Substitutions in a nanobody designed against a DUF1905 protein

The starting design is a 124-residue nanobody (VHH), modelled against the strands and neighbouring loops of a DUF1905 domain-containing protein from Micrococcales.

Target sequence: MEALEHTFSTVLVGDMGPHRWTCAIVEGSPEILGTGKAVRVRADIDGVITLTSLLPYRGRHMLPVKQAILNEIGKTAGDTVRVTIIGA

Starting nanobody: QVQLVESGGGLVQPGGSLRLSCAASGFTFSTYSMNWVRQPPGKGLEWVSGIDDDSEFIVYADSVEGRFTIIRDNDKKMVYLQMTSLKTEDTAVYYCAKDREEGANPFFGDVRHEGQGTQVTVSS

Here is the predicted structure of the unmutated complex.
Amino acid sequence: MEALEHTFSTVLVGDMGPHRWTCAIVEGSPEILGTGKAVRVRADIDGVITLTSLLPYRGRHMLPVKQAILNEIGKTAGDTVRVTIIGA
Amino acid sequence: QVQLVESGGGLVQPGGSLRLSCAASGFTFSTYSMNWVRQPPGKGLEWVSGIDDDSEFIVYADSVEGRFTIIRDNDKKMVYLQMTSLKTEDTAVYYCAKDREEGANPFFGDVRHEGQGTQVTVSS
């Protein structure tokens, strides 16, 4: 996990989990992170920095995005975001 | 400085319920994620649940999901853990924990505890 920096673009997925979160799915993440378990990361989402965790999801990880961040970047589920994940 | 005071623990039978409370002071409570962690007898700390500053993101360890509910009250600077369907493996000292960074989303792992904790014993 040290020196991790992984940038990708993805489409935000809505209605994730029982609380209907909006998430970015991190493809190939177990290999990138070195684990299938939850991992604390720093994420840059369209230029907005947040400290969060990547949560296990169907053999990958999901990055839940707070509504305040979605509002700031003017996006919602179905929109594309650029995500940079930096190891904590 | 930072103070977290846990209470509400006790001795209960399997299947019972308890509500833990955590009173916070000495920091800007409303801008930090909060967690519950526990230490079973003779074991290390185990993360239980976390909640972000505005209760938008709430997460649970697999072992407690569906049985425990974390709640926060920013006006009163309180965190609660409502526990139901308690099992003997839930026996532990329970601590609430402030996340290390302001504004961070809640999650597991590297949290610390500041208080003395509250003992929960589940035994028939």
């Amino acid at each position: 996990m040290e020196a991790l920096e992984h940038t990708f673009s993805t489409v935000l997925v809505g209605d994730m989990g029982p609380h209907r979160w909006t998430c970015a799915i991190v493809e190939g993440s177990p290999e990138i992170l070195g684990t299938g378990k939850a991992v604390r990361v720093r994420a840059d989402i369209d230029g907005v920095i947040t400290l969060t965790s990547l949560l296990p999801y169907r053999g990958r990880h999901m990055l839940p995005v707070k509504q305040a961040i979605l509002n700031e970047i003017g996006k919602t589920a179905g929109d594309t975001v650029r995500v940079t994940i930096i190891g904590a | 400085q930072v103070q977290l005071v846990e209470s509400g623990g006790g001795l209960v039978q399997p299947g019972g319920s308890l509500r833990l409370s955590c009173a916070a002071s000495g920091f800007t409570f409303s801008t930090y994620s909060m967690n519950w962690v526990r230490q079973p007898p003779g074991k290390g700390l185990e993360w239980v649940s976390g909640i972000d500053d505005d209760s938008e993101f709430i997460v649970y360890a697999d072992s407690v999901e569906g049985r425990f509910t974390i709640i926060r009250d920013n006006d009163k600077k309180m965190v609660y853990l409502q526990m139901t369907s308690l099992k003997t493996e839930d026996t532990a000292v329970y601590y609430c924990a402030k996340d290390r960074e302001e504004g961070a989303n809640p999650f597991f792992g590297d949290v610390r505890h500041e208080g003395q904790g509250t003992q929960v014993t589940v035994s028939s």

Residues are numbered sequentially along each chain, not by an antibody scheme. In the nanobody's second binding loop, CDR2, Asp52, Asp53, Asp54 and Glu56 all form salt bridges with target Lys66, while Phe57 lies against target Trp21, Pro64, Val65 and Lys66. In the third loop, CDR3, Asp99 pairs with target Arg40, Glu101 and Ala104 rest on target Leu51, Asn105 hydrogen-bonds to target Leu51 and Thr52, and Phe108 touches target Ala38. All structures and outcomes here are computed predictions, untested by experiment. Each mutant is compared with the parent sequence, meaning the best design so far.

The first mutant, E56N, ranks worse than the starting design. Binder Glu56 lies along target Lys66, pairs with its charge, and makes hydrogen bonds involving target Trp21 and Gln67. Asparagine is shorter and neutral, so it cannot form the salt bridge and may not reach Gln67. The mutant cannot be placed reliably on the target, which leaves this explanation an inference.

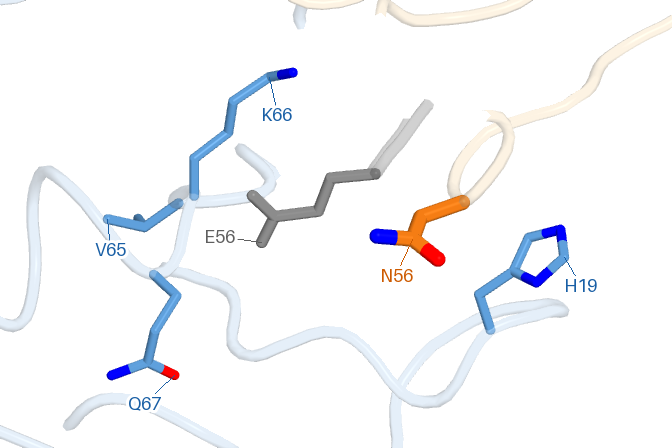
E56N beside target His19, Val65, Lys66 and Gln67, with the old side chain in gray, the new one in orange and target residues in blue. Here and below, any dashes link polar atoms that lie close in one sampled model; some don't hold up in repeat predictions, and the text doesn't count them.

D52W scores far below the parent sequence. Binder Asp52 is one of the acids around target Lys66, and tryptophan replaces its charge with a large ring system. No dependable binding arrangement emerges, so the lost salt bridge and crowding are both possible causes.

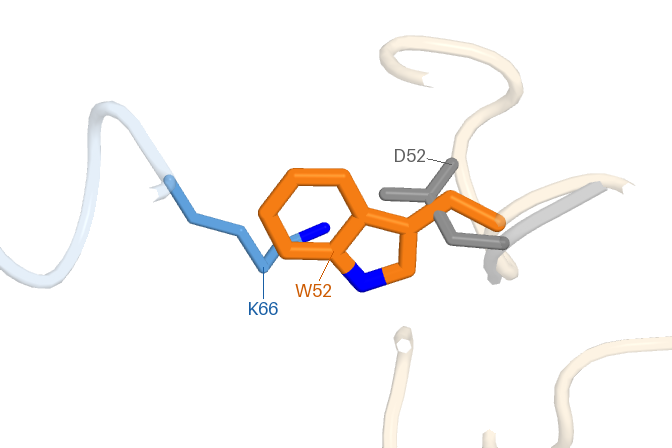
D52W near target Lys66, with the mutant laid onto the pose of the parent sequence.

With D99T, the design ranks lower. Binder Asp99 forms a salt bridge with target Arg40, which neutral threonine cannot do. The mutant's position on the target is uncertain, but the result suggests that this charge pair helps anchor CDR3.

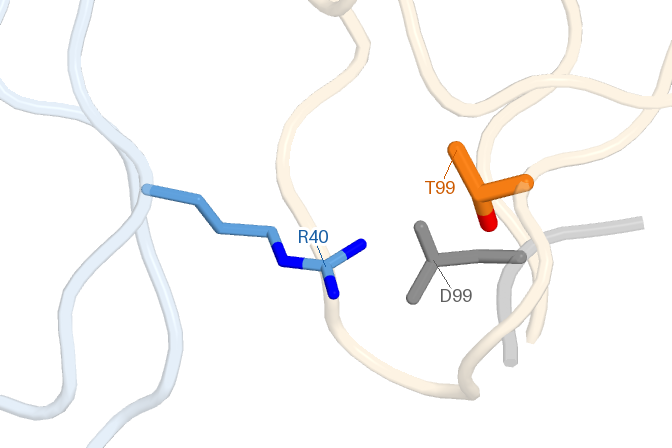
D99T shown with target Arg40.

F107L ranks about level with the parent sequence. Binder Phe107 only grazes target Arg40 and Ser53, whereas leucine settles against both. The closer contact brings no evident gain, and Phe107 stays.

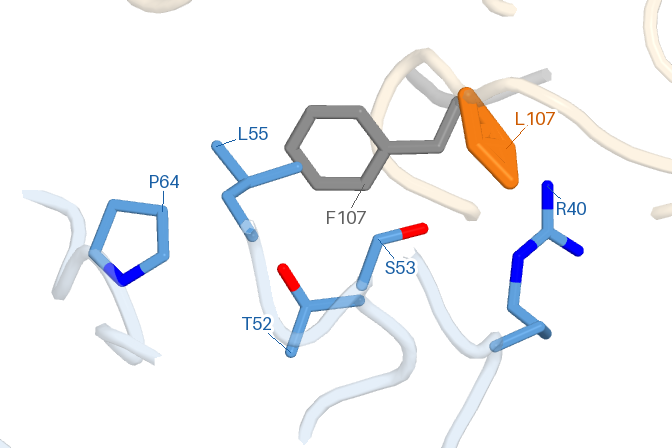
F107L among target Arg40, Thr52, Ser53, Leu55 and Pro64.

F108P ranks better and becomes the parent sequence. Proline keeps the contact that binder Phe108 makes with target Ala38 and adds one with target Leu55, and the neighbouring binder Phe107 now reaches Ala38 too. Proline is compact and restricts the backbone, so it may hold the loop in a shape that suits this small nonpolar patch.

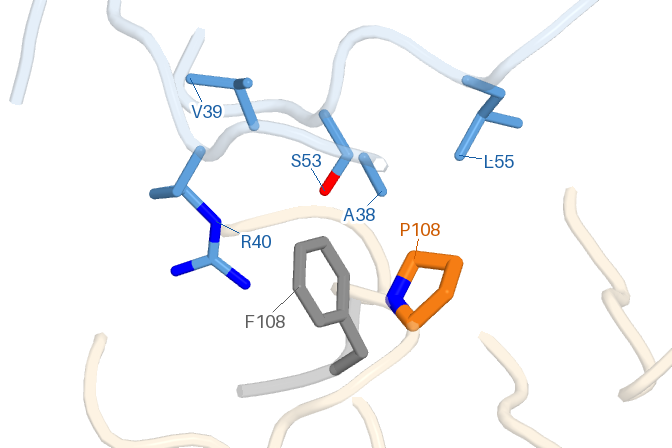
F108P with target Ala38, Val39, Arg40, Ser53 and Leu55.

V111F scores below this new parent sequence. Neither valine nor phenylalanine at binder position 111 makes a lasting contact with the target, so the contacts do not explain the drop.

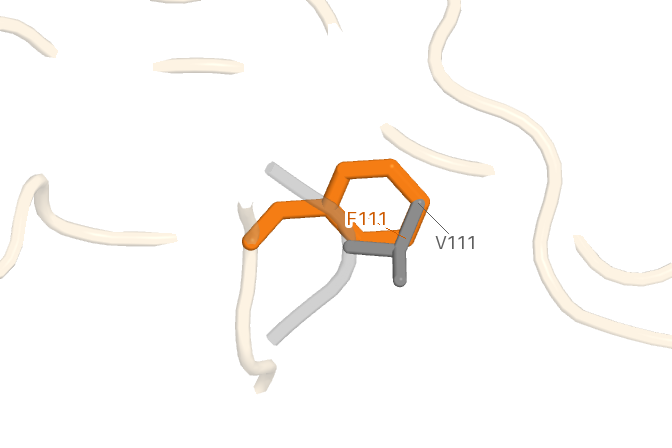
V111F, with no target residue near enough to be drawn.

The F107W mutant ranks worse. Binder Phe107 now lies on target Ala38, Val39 and Arg40, and tryptophan keeps all three while adding Ser53. Over in CDR2, however, binder Glu56 loses its backbone hydrogen bond to target Trp21 and its salt bridge with target Lys66. The larger ring may shift the whole nanobody, so that a local gain costs contacts elsewhere.

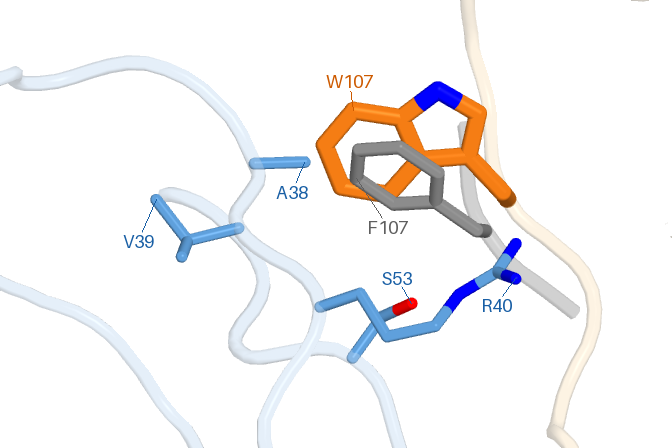
F107W beside target Ala38, Val39, Arg40 and Ser53.

P106I leaves the ranking essentially unchanged. Both residues at binder position 106 make a backbone hydrogen bond to target Ser53, which evidently does not require proline. Elsewhere, binder Glu101 and Ala104 lose touch with target Leu51, and binder Asn105 loses a backbone hydrogen bond to target Arg40. Why these losses cost so little is unclear. Pro106 is retained.

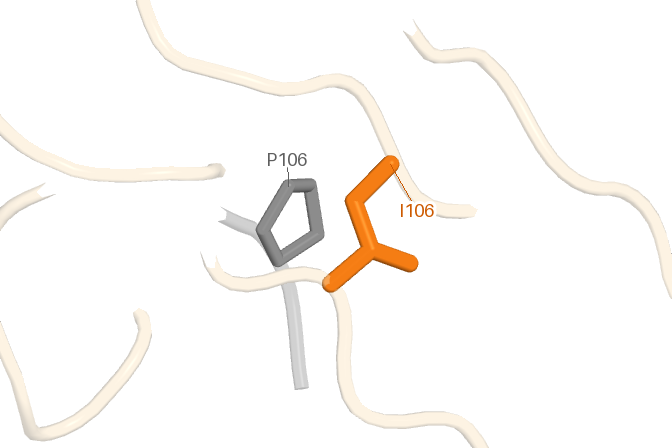
P106I, with no target residue within drawing range.

F57R ranks far lower than the parent sequence. Binder Phe57 covers a largely nonpolar surface made of target Trp21, Pro64, Val65 and the hydrocarbon stem of Lys66. Arginine would bring a positive charge onto that surface, next to the lysine's own. This mismatch is a likely cause, though the mutant gives no trustworthy complex to inspect.

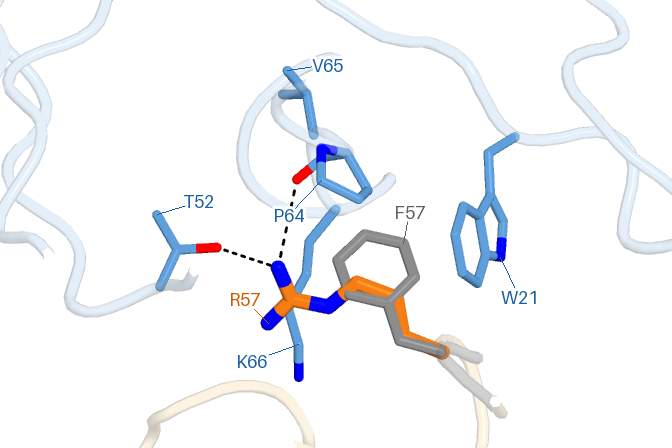
F57R with target Trp21, Thr52, Pro64, Val65 and Lys66.

E101Y scores above the parent sequence and is carried forward with F108P. Binder residue 101 rests on target Leu51 both before and after. The partner is the same, but an aromatic ring probably makes a better neighbour for leucine than a charged carboxylate, which prefers to stay in water.

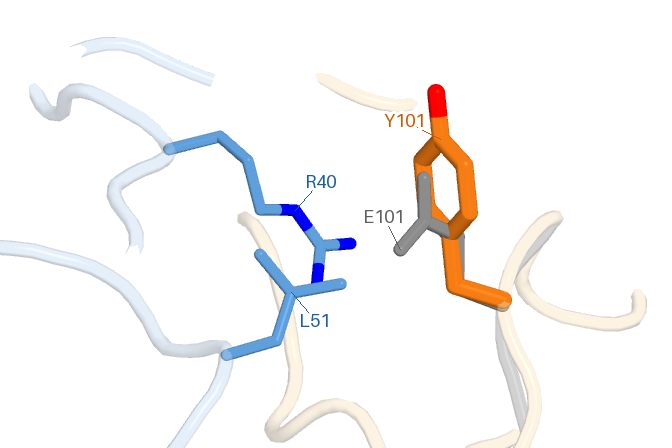
E101Y next to target Arg40 and Leu51.

D52G ranks far worse. The salt bridge from binder Asp52 to target Lys66 disappears, and glycine makes no stable contact in its place. Since both a very large and a very small replacement fare badly, crowding alone cannot account for this position. The aspartate itself seems to matter, even with other acids nearby.

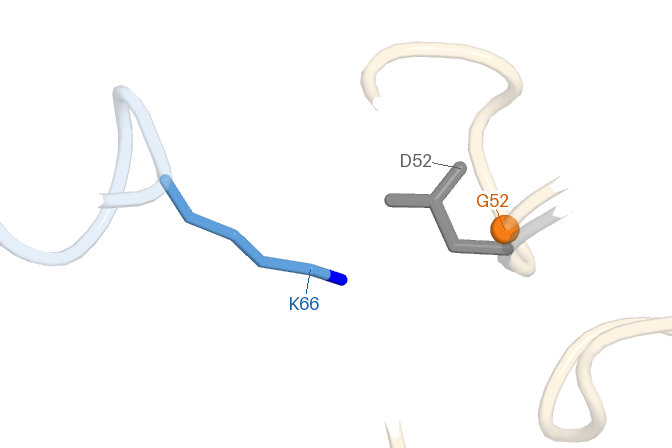
D52G shown with target Lys66.

With F107E, the mutant scores below the parent sequence. Glutamate stays against target Arg40 and forms a salt bridge with it, but gives up the contacts that binder Phe107 makes with target Ala38 and Val39. An added charge pair apparently does not repay the loss of nonpolar coverage.

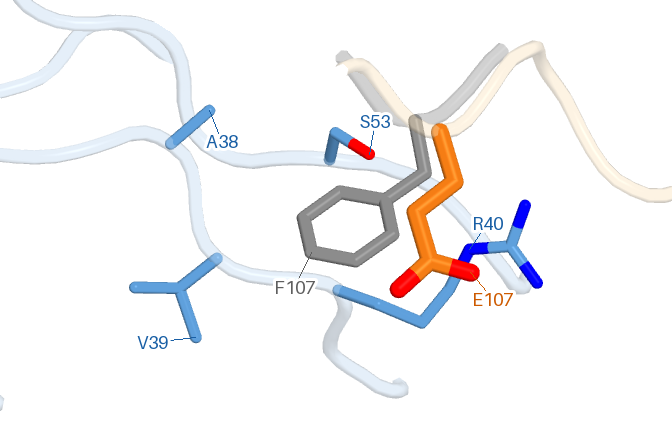
F107E near target Ala38, Val39, Arg40 and Ser53.

P108M ranks lower. Methionine touches target Ala38 and Leu55 just as proline does, and binder Ile58 even gains a backbone hydrogen bond to target His19. These contacts do not account for the result, but it fits the idea that proline contributes by shaping the loop, which flexible methionine would do less well.

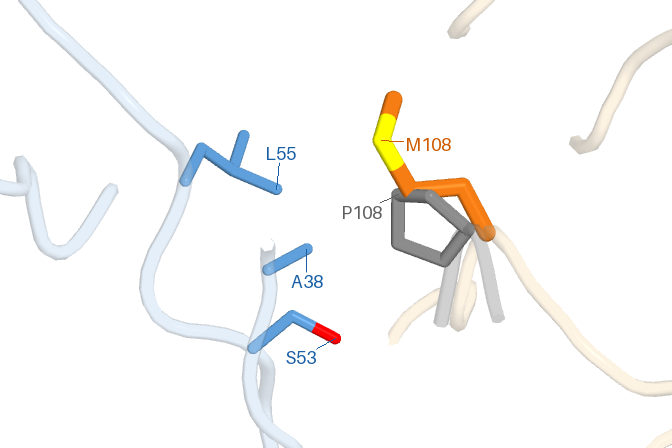
P108M with target Ala38, Ser53 and Leu55.

The N105Y mutant scores far below the parent sequence. Tyrosine keeps the backbone hydrogen bonds to target Arg40 and Leu51 and still touches target Thr52, but the hydrogen bond from binder Asn105 to Thr52 is gone. The longer side chain reaches target Pro64 and Lys66 and hydrogen-bonds to their backbone, while binder Tyr101 gains contact with Arg40. Despite these additions, the site seems to prefer a small polar residue, perhaps because the Thr52 bond matters or because the ring intrudes beside Lys66.

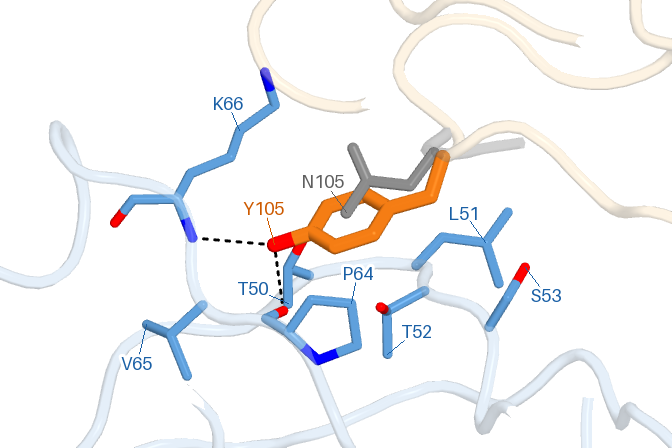
N105Y among target Thr50, Leu51, Thr52, Ser53, Pro64, Val65 and Lys66.

F57I ranks higher and joins the parent sequence. Isoleucine keeps the contacts with target Trp21, Pro64 and Lys66 and drops the one with Val65, while binder Val59 comes to rest on target Leu55. Unlike arginine, isoleucine preserves the nonpolar character of the position, and its smaller size may let the adjoining stretch of the nanobody sit closer.

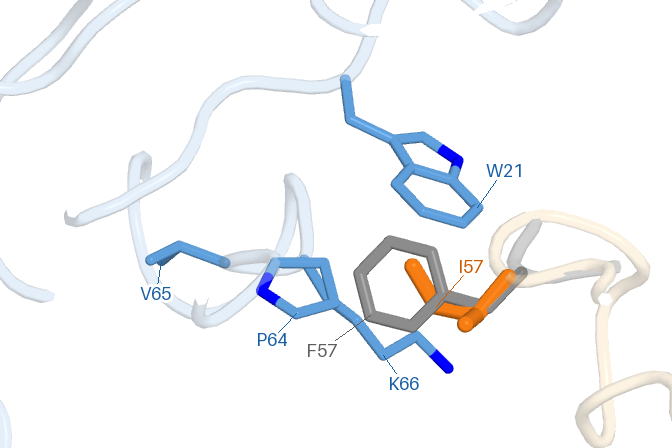
F57I beside target Trp21, Pro64, Val65 and Lys66.

F107W, now made in a parent sequence that also carries Tyr101 and Ile57, ranks far worse. This time tryptophan touches only target Arg40, losing the contacts of binder Phe107 with target Ala38 and Val39. The ring appears too bulky in both settings, but the contacts it disturbs and the size of the penalty depend on the rest of the design.

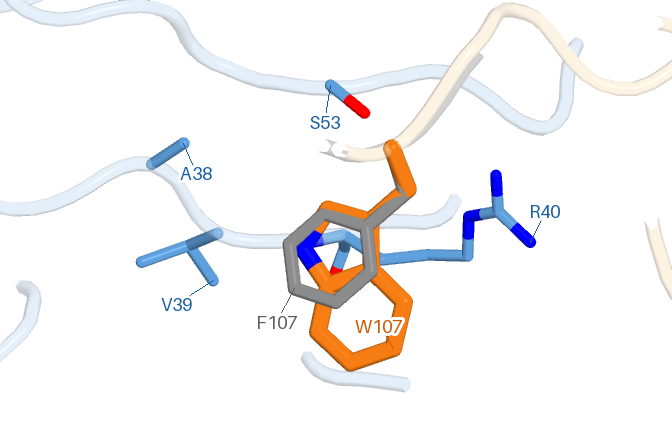
F107W in the later parent sequence, with target Ala38, Val39, Arg40 and Ser53.

The best design overall combines F57I, E101Y and F108P. It ranks far better than the starting design, and its interface is predicted with confidence.

Final nanobody: QVQLVESGGGLVQPGGSLRLSCAASGFTFSTYSMNWVRQPPGKGLEWVSGIDDDSEIIVYADSVEGRFTIIRDNDKKMVYLQMTSLKTEDTAVYYCAKDRYEGANPFPGDVRHEGQGTQVTVSS

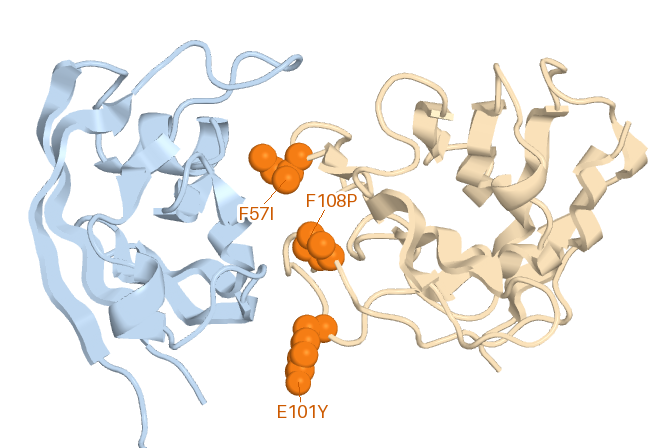
The whole final complex, with the target in pale blue, the binder in pale orange and the side chains changed by F57I, E101Y and F108P as orange spheres.

Against this target, the predictions favor a binder that meets two positive charges with acids. Target Lys66 takes salt bridges from binder Asp52, Asp53 and Asp54, of which only Asp52 is varied here, and target Arg40 pairs with binder Asp99. Binder Glu56 is also worth keeping, although in the final model it holds target Trp21, Lys66 and Gln67 through hydrogen bonds and close contact, without a salt bridge. Along the target strand from Leu51 to Ser53, the models favor backbone hydrogen bonds from binder positions 105 and 106, with a small asparagine at 105 to bond with target Thr52.

Around these polar anchors, the predictions favor nonpolar surfaces of a fitting size: binder Ile57 on target Trp21 and Pro64, the ring of binder Tyr101 on target Leu51, binder Phe107 across target Ala38, Val39 and Arg40, and binder Pro108 on target Ala38 and Leu55. They disfavor removing the binder's acids at 52, 56 or 99, placing arginine at 57 or glutamate at 107, exchanging Pro108 for methionine, and adding bulk at 105, 107 or 111. Extra contacts alone are a poor guide to predicted binding, so each should be weighed against what the rest of the interface gives up.